The target was sorting nexin 4.

Target sequence: MGDGLQSARRHMSVYAISIDDILEEEEHYADQLKEYLFYAEALRVVCRKHELMQYDLEMAAQDLASKKQQCEELATGTVKTFSLKGMTSKLFGQETPEQREARIKVIEEQINEEQLKSKNLEGRKFVKAAWADIECFKEQKNHDLKKALISYAVMQISMCKKGIQVWTNAKECFSKM

Starting antibody Fv, numbered sequentially along each chain: VH: QVQLVQSGAEVKKPGSSVKVSCKASGGTLSGLVVSWVRQAPGQGLEWMGWIYIRDGFANYAQKFQGRVIITADESSNTAYMELNSLKSEDTAVYYCAKGERRRYGGRVLASAPRLDIWGQGTMVTVSS VL: DIVLTQTPLSLPVSLGDQASISCRSSQSDEDLGIFGGVHWYLQKPGQSPKLLIYKVSRRASGVPDRFSGSGSGTDFTLKISRVEAEDLGVYFCSQANNDLELTFGAGTKLELK

Structure prediction before any mutation:
Amino acid sequence: MGDGLQSARRHMSVYAISIDDILEEEEHYADQLKEYLFYAEALRVVCRKHELMQYDLEMAAQDLASKKQQCEELATGTVKTFSLKGMTSKLFGQETPEQREARIKVIEEQINEEQLKSKNLEGRKFVKAAWADIECFKEQKNHDLKKALISYAVMQISMCKKGIQVWTNAKECFSKM
Amino acid sequence: QVQLVQSGAEVKKPGSSVKVSCKASGGTLSGLVVSWVRQAPGQGLEWMGWIYIRDGFANYAQKFQGRVIITADESSNTAYMELNSLKSEDTAVYYCAKGERRRYGGRVLASAPRLDIWGQGTMVTVSS
Amino acid sequence: DIVLTQTPLSLPVSLGDQASISCRSSQSDEDLGIFGGVHWYLQKPGQSPKLLIYKVSRRASGVPDRFSGSGSGTDFTLKISRVEAEDLGVYFCSQANNDLELTFGAGTKLELK
Repeated sequence: MGDGLQSARRHMSVYAISIDDILEEEEHYADQLKEYLFYAEALRVVCRKHELMQYDLEMAAQDLASKKQQCEELATGTVKTFSLKGMTSKLFGQETPEQREARIKVIEEQINEEQLKSKNLEGRKFVKAAWADIECFKEQKNHDLKKALISYAVMQISMCKKGIQVWTNAKECFSKM
Repeated sequence: QVQLVQSGAEVKKPGSSVKVSCKASGGTLSGLVVSWVRQAPGQGLEWMGWIYIRDGFANYAQKFQGRVIITADESSNTAYMELNSLKSEDTAVYYCAKGERRRYGGRVLASAPRLDIWGQGTMVTVSS
Repeated sequence: DIVLTQTPLSLPVSLGDQASISCRSSQSDEDLGIFGGVHWYLQKPGQSPKLLIYKVSRRASGVPDRFSGSGSGTDFTLKISRVEAEDLGVYFCSQANNDLELTFGAGTKLELK
């Protein structure tokens, strides 16, 4: 009868409006995923900075080892060094070769050790700060993602329940025709 | 920027009817839901019903079923609420309200449970 | 039929106080799903109601962050971290059932001591 069709129409209108609420929630879920991706990119930048600082530290350590080798070779007199020729010319008139060599070695070791020490300290400060940032991000990210996924599942369950209700009512309305 | 502008205050006798208009400006009602809510002096808010503009279907609160008629005219961008068989207890401010217009793809979202935008209210006084 | 019970009905405060308003529903939001989220409105004297919070915890456009909403199941709360003079008025909670029929709480009047 007409009453059965009117009741079905009511339920279909409510269902259509309810779909719009679900679509709004899908937009909200998508916004949460975008925020997660933004934080993941920020973490990637921090990881890249850490990698660059590790490389700088490694290069400084290689430079120190090379300079210690050069000073070792000069102290034993077993290897010619072009940089030391210029230094010996400037100091030749006042020092013995052994005195000049010892002073040069001390100066170079001090310079290189301070450079490596500074880079190592910088790297340790950055690693400590980066690790704290990473742990904070992991906890926040996991919490936020869990909440978003649960909300999405709840939304889908609600949509299914509404659909069952609407079509159950429609079946009853059609049965009275 | 959408505004809901309601018709002016009315004084009515018991047993008569009132029809309050709610015109939207700065945007269309097309695809939206318009709700009617009343407030008696010194009292809380009471939902009367809504109309879904897209299909013209009106849903009424049980209390007003049989006395209220909610309609809309898309061409004039106006919704209407008519309350029949007025009693002194129907003395109240009558509001129209709707959700913000939102889009998802090409679809305008109705947002019925949430009332972002309210009209200024229409005082209806029922006295002998 | 949903019944929303607001407490307190009157809440006297001093400016700068924290305020907390409760709304209890006769039906669990689990049974209503995402459609049953509570909305909060403020009505200042002589004005139409204004939406503050929708779907439990989401602030409407232009609403200061001193307003926050929380809750689940049958119990929902609106908090104001530091009350300002423009926050005075009557607060209403609202909820829709599965047929999108609206119910309002009786209101909570936030007023100066």

All structures and binding effects here came from computation rather than measurement.

## Design 1

Against the starting baseline, heavy L to N at position 109 with light G to Y at position 33 likely tied on predicted binding. Heavy L109 had rested against target D20, L23 and E24, whereas asparagine only grazed E24. Light Y33 added packing with target K161 and K162, perhaps offsetting that loss. Neither mutation was kept.

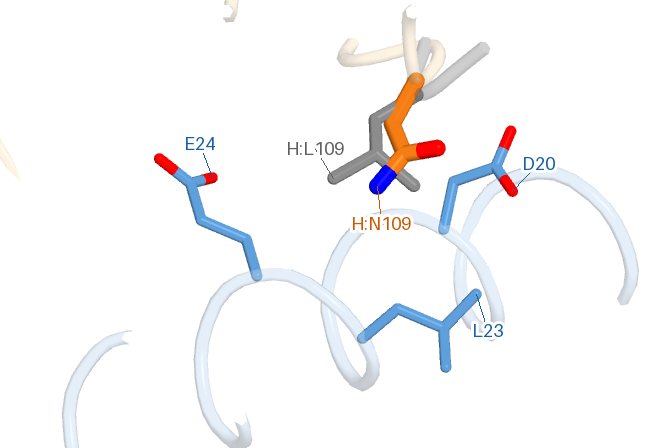
Heavy L to N at position 109 near target D20, L23 and E24, with the old side chain gray, the new one orange and target residues blue. Here and below, any dashes link polar atoms that lie close in one sampled model; a bond that most other predictions lack is treated as absent in the text.

## Design 2

My read on heavy D to T at position 55, heavy R to P at 114 and light L to P at 100 was a large predicted loss in affinity. No reliable pose emerged. The original residues had, respectively, hydrogen-bonded to target R9 and S13, paired with E24, and covered V14 and I17. Proline offers no charge and restricts a loop's backbone, so either proline could have contributed.

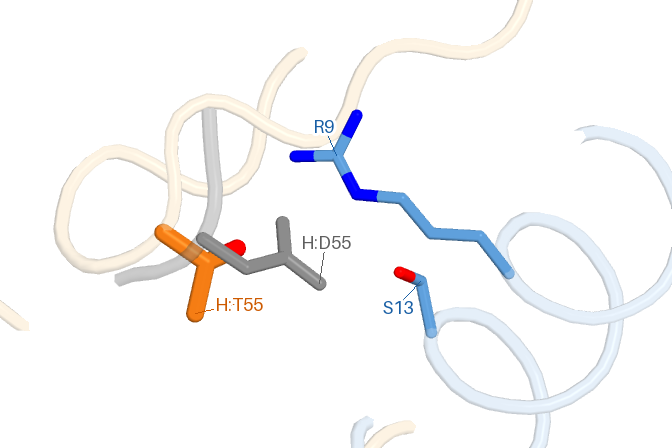
Heavy D to T at position 55, overlaid on the earlier pose beside target R9 and S13.

## Design 3

With heavy N to Y at position 59, heavy R to Y at 107 and light G to S at 33, predicted binding went down. The complex could not be placed with confidence. Heavy N59 and light G33 had been marginal contacts, so losing the salt bridge from heavy R107 to target D20 was a plausible cause.

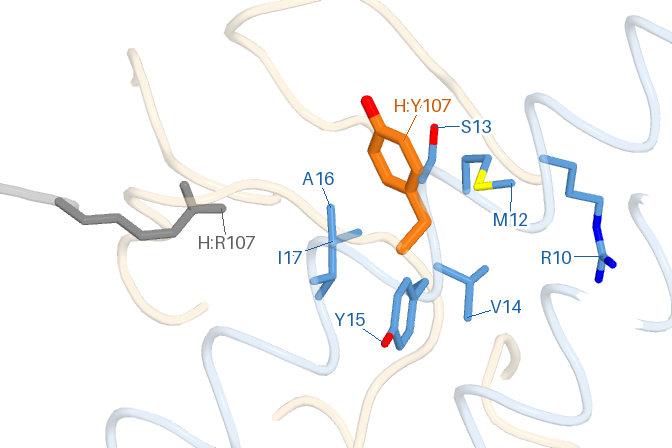
Heavy R to Y at position 107, overlaid on the earlier pose with target R10 and M12 through I17.

## Design 4

What heavy F to L at position 57 and light N to W at 98 did was boost predicted binding. Light W98 kept the backbone hydrogen bond to target K162 and added packing against K161, K162 and Q165, whose long side chains suit a broad ring. Heavy L57 held only target R9, where phenylalanine had also reached R10 and S13. Tryptophan seemed the likelier contributor, though it was not tested alone. This became the baseline.

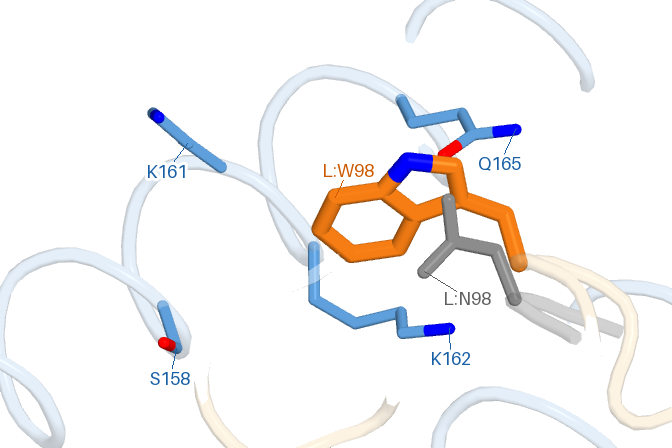
Light N to W at position 98 beside target S158, K161, K162 and Q165.

## Design 5

Relative to the baseline, heavy G to R at position 105, heavy P to R at 113 and light D to M at 99 probably bound about the same in the model. Heavy R113 formed a salt bridge with target D21, and light M99 settled against target H11 and V14. However, light K55 lost its own bridge to D21, and heavy R105 found no lasting partner. The baseline stood.

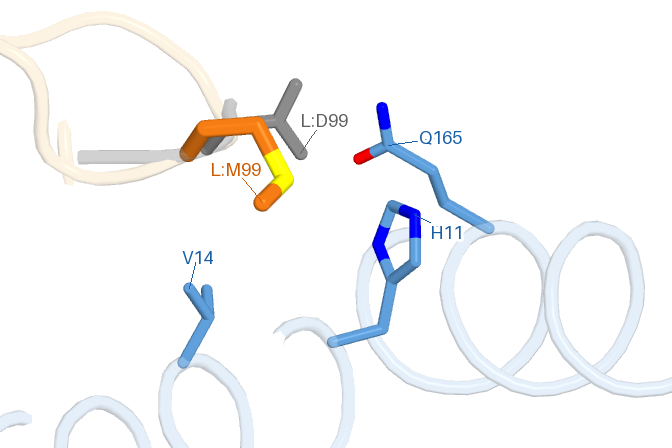
Light D to M at position 99 near target H11, V14 and Q165.

## Design 6

When heavy R to G at position 54, heavy L to Y at 57 and light D to E at 99 were applied, binding was expected to weaken. Heavy Y57 reached target R10, S13 and V14, and light E99 paired with target K162. But heavy V33, W50 and Y52 lost contact with target I17, V14 and S13, respectively, which may have outweighed those additions.

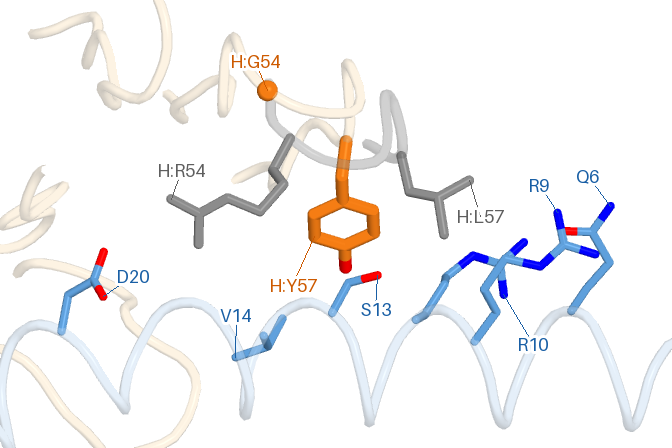
Heavy L to Y at position 57 and R to G at 54, with target Q6, R9, R10, S13, V14 and D20.

## Design 7

Against the baseline, heavy Y to R at position 104, heavy A to S at 110 and light W to E at 98 likely lost on predicted binding. Backbone hydrogen bonds survived at heavy 110 and light 98, but the tryptophan's packing vanished. Heavy R104 only brushed target E27, where tyrosine had lain against L23 and E27. Losing both aromatic surfaces was a reasonable explanation.

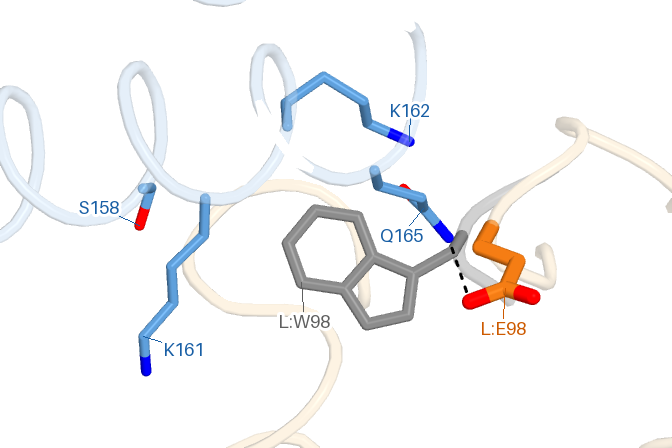
Light W to E at position 98 beside target S158, K161, K162 and Q165.

## Design 8

I read heavy V to M at position 33, heavy R to F at 107 and light K to H at 55 as a large loss in computed affinity. No dependable pose was found. Heavy V33 had touched target I17, while heavy R107 had paired with target D20, and light K55 with D21 and E25. Phenylalanine and a mostly neutral histidine probably suited that acidic stretch poorly.

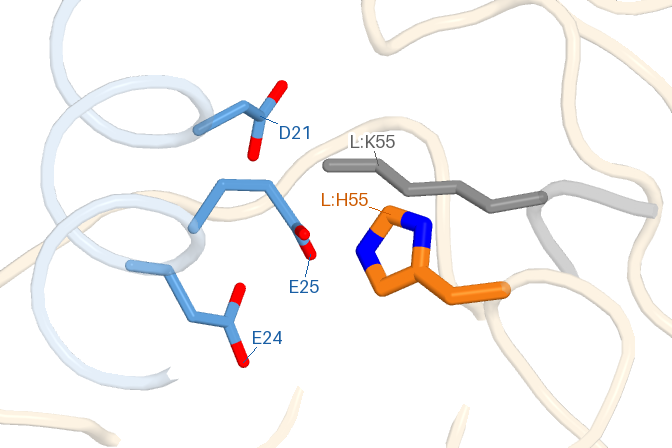
Light K to H at position 55 near target D21, E24 and E25.

## Design 9

With heavy Y to F at positions 52 and 104 and heavy R to L at 107, predicted binding fell sharply. The pose was again uncertain. Both phenylalanines retained the rings that had met target S13, A16 and I17, and L23 and E27. Suspicion therefore fell on removing the charge at heavy 107, though that change was never isolated.

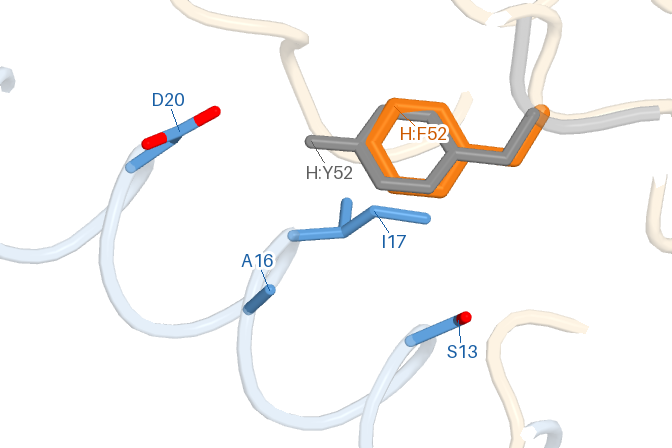
Heavy Y to F at position 52 near target S13, A16, I17 and D20.

## Design 10

Heavy Y to H at position 52, light I to L at 34 and light F to Y at 35 essentially left predicted binding as it was. Heavy H52 kept only target I17, and light L34 preserved the backbone hydrogen bond to target S158. Light Y35 gained hydrogen bonds to target S18 and D21 but gave up packing with I22, S158 and K162, apparently an even trade. None was carried forward.

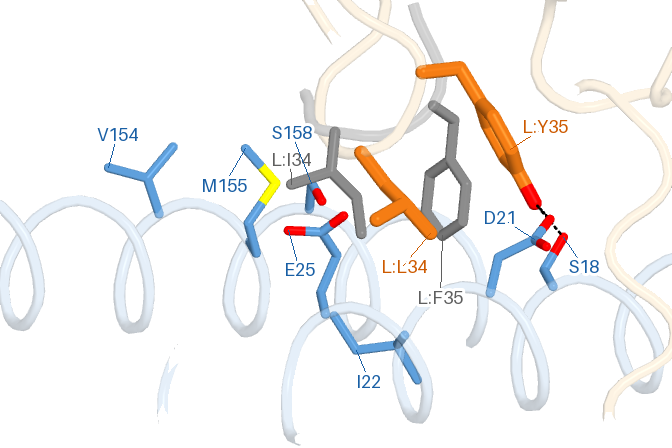
Light I to L at position 34 and F to Y at 35, with target S18, D21, I22, E25, V154, M155 and S158.

## Design 11

Compared with the baseline, heavy L to V at position 57 with heavy Y to R at 104 was predicted to bind about equally. Heavy V57 traded target R9 for R10 and S13. This time heavy R104 formed a salt bridge with target E26 and a hydrogen bond to the L23 backbone, perhaps compensating for the missing ring. The baseline stayed.

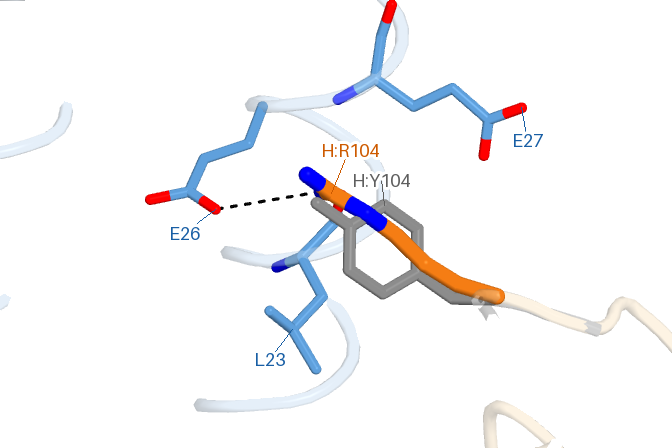
Heavy Y to R at position 104 beside target L23, E26 and E27.

## Design 12

Once heavy P to R at position 113, light I to G at 34 and light D to M at 99 were applied, binding was predicted to strengthen. Heavy R113 paired with target D21, and light M99 lay against target R10, H11 and V14. Glycine surrendered the isoleucine's packing, but light G33 took over the backbone hydrogen bond to target S158, and light F35 reached M155. Design 5 had shared the other two mutations and tied, suggesting that a more flexible light loop, or the absence of heavy R105, mattered. This became the baseline.

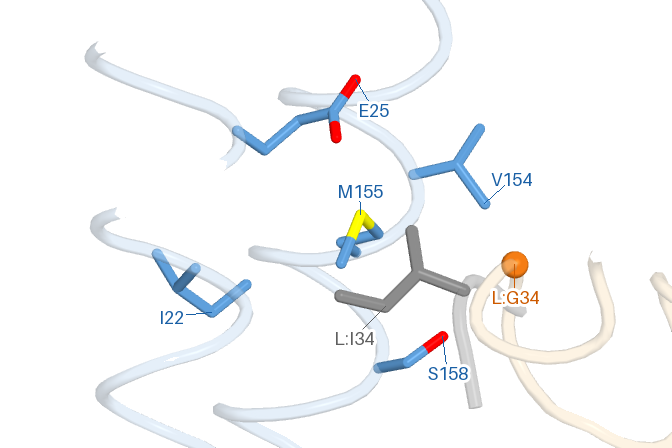
Light I to G at position 34 near target I22, E25, V154, M155 and S158.

## Design 13

Against that baseline, heavy R to K at position 102, heavy S to D at 111 and light G to V at 33 likely lost on modelled binding. Heavy K102 made no lasting contact, and heavy D111 sat near target E24, where like charges would repel. Light V33 reached target K161 and K162 but gave up the hydrogen bond to S158.

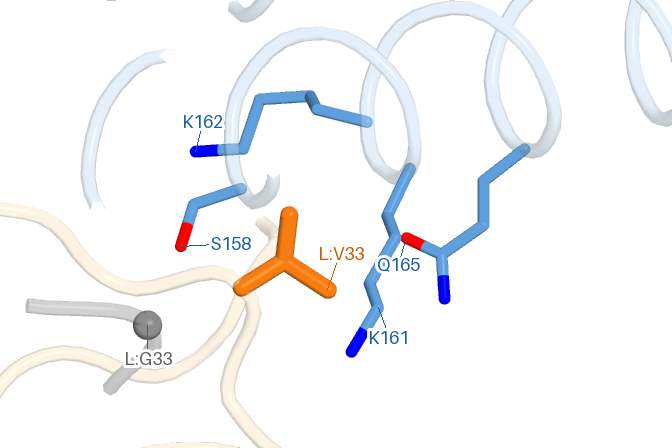
Light G to V at position 33 beside target S158, K161, K162 and Q165.

## Design 14

My reading of heavy D to S at position 55 with light G to Y at 33 was a probable drop in predicted affinity. Serine preserved the hydrogen bond to target S13. Light Y33 exchanged the S158 bond for packing against target K161, and heavy R113 ended up near the like-charged target K162. That tyrosine had been part of a tie in design 1, so its cost may have depended on glycine's newer role.

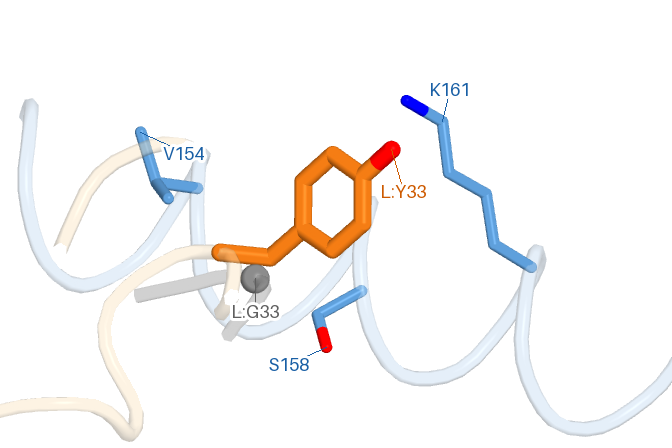
Light G to Y at position 33 near target V154, S158 and K161.

## Design 15

With heavy L to F at position 109 and light R to T at 58, predicted binding went far down. Heavy F109 kept target D20 and L23 but lost E24. Light R58 had paired with target E25 and leaned on H28, and the short, neutral threonine did neither. Heavy Y104 also let go of target E26. The lost salt bridge was my main suspect.

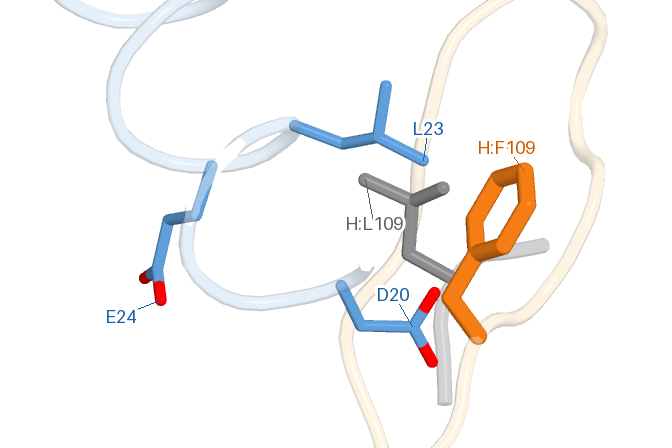
Heavy L to F at position 109 beside target D20, L23 and E24.

## Design 16

Together, heavy Y to L at position 52, Y to R at 104 and A to G at 110 boosted predicted binding. Heavy L52 retained target I17 while CDR-H3 shifted along the acidic helix. Heavy R104 paired with target D31, heavy R107 with E27, and the backbone hydrogen bond at heavy 110 moved from D20 to E24. Arginine at 104 had brought no gain in earlier combinations, so glycine may have enabled this arrangement. All three were kept.

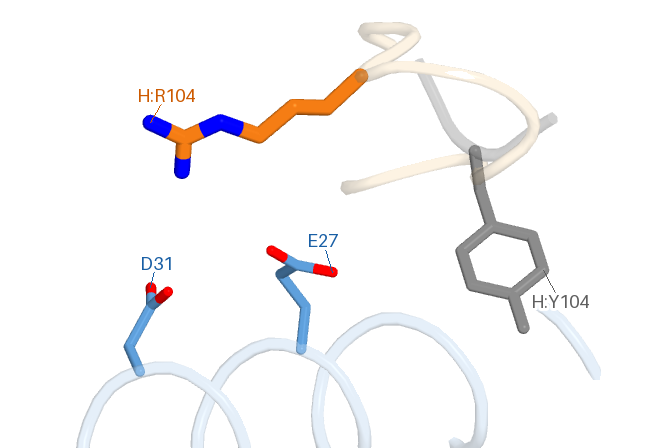
Heavy Y to R at position 104 near target E27 and D31, with the old binder overlaid on the new pose.

## Design 17

Relative to the new baseline, heavy L to H at position 109 with heavy R to I at 114 was predicted to bind worse. Heavy H109 met target D20 instead of E27, and heavy S111 lost its hydrogen bond to D21. Isoleucine could not replace the salt bridge from heavy R114 to target E24, a plausible cost.

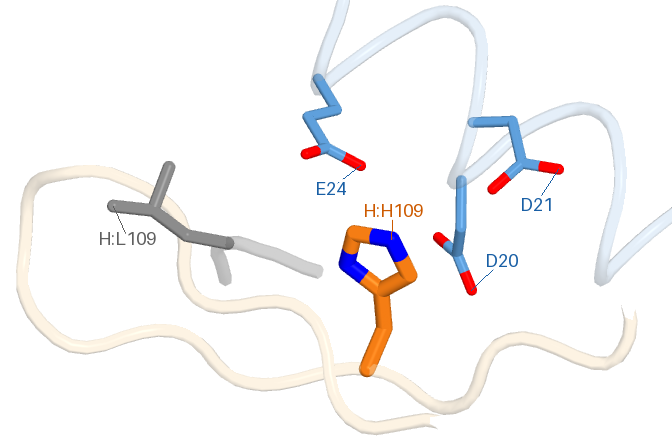
Heavy L to H at position 109 near target D20, D21 and E24, with the old binder overlaid on the new pose.

## The resulting antibody

Design 16 was best overall, combining its mutations with those of designs 4 and 12. It was predicted to bind far better than the start, with moderate confidence in its interface.

Final sequence: VH: QVQLVQSGAEVKKPGSSVKVSCKASGGTLSGLVVSWVRQAPGQGLEWMGWILIRDGLANYAQKFQGRVIITADESSNTAYMELNSLKSEDTAVYYCAKGERRRRGGRVLGSARRLDIWGQGTMVTVSS VL: DIVLTQTPLSLPVSLGDQASISCRSSQSDEDLGGFGGVHWYLQKPGQSPKLLIYKVSRRASGVPDRFSGSGSGTDFTLKISRVEAEDLGVYFCSQANWMLELTFGAGTKLELK

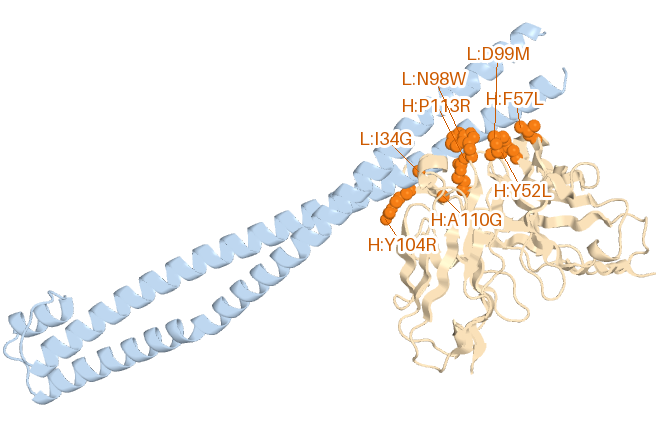
The final complex, with the target pale blue, the binder pale orange and side chains differing from the start as orange spheres.

## What the predictions favored

The predictions favored positive side chains along the target's acidic helix: heavy R113 at D21, heavy R114 at E24, heavy R107 at E26 and E27, heavy R104 at D31, light K55 at E24 and E25, and light R58 at E25.

Nearby, they favored hydrophobic packing. Heavy W50 and L52 and light M99 and L100 covered target V14 and I17, while light F35 and W98 spanned the two helices around I22, M155, M159 and K162. Small residues suited the loops, with light G33 bonding to target S158 and glycines at light 34 and heavy 110 perhaps allowing a better fit.

Because mutations always came in groups, the cautions remained inferences. The predictions argued against removing the charge at heavy 107 or 114 or light 55 or 58, placing an acid near target E24, and enlarging light 33 once it held S158.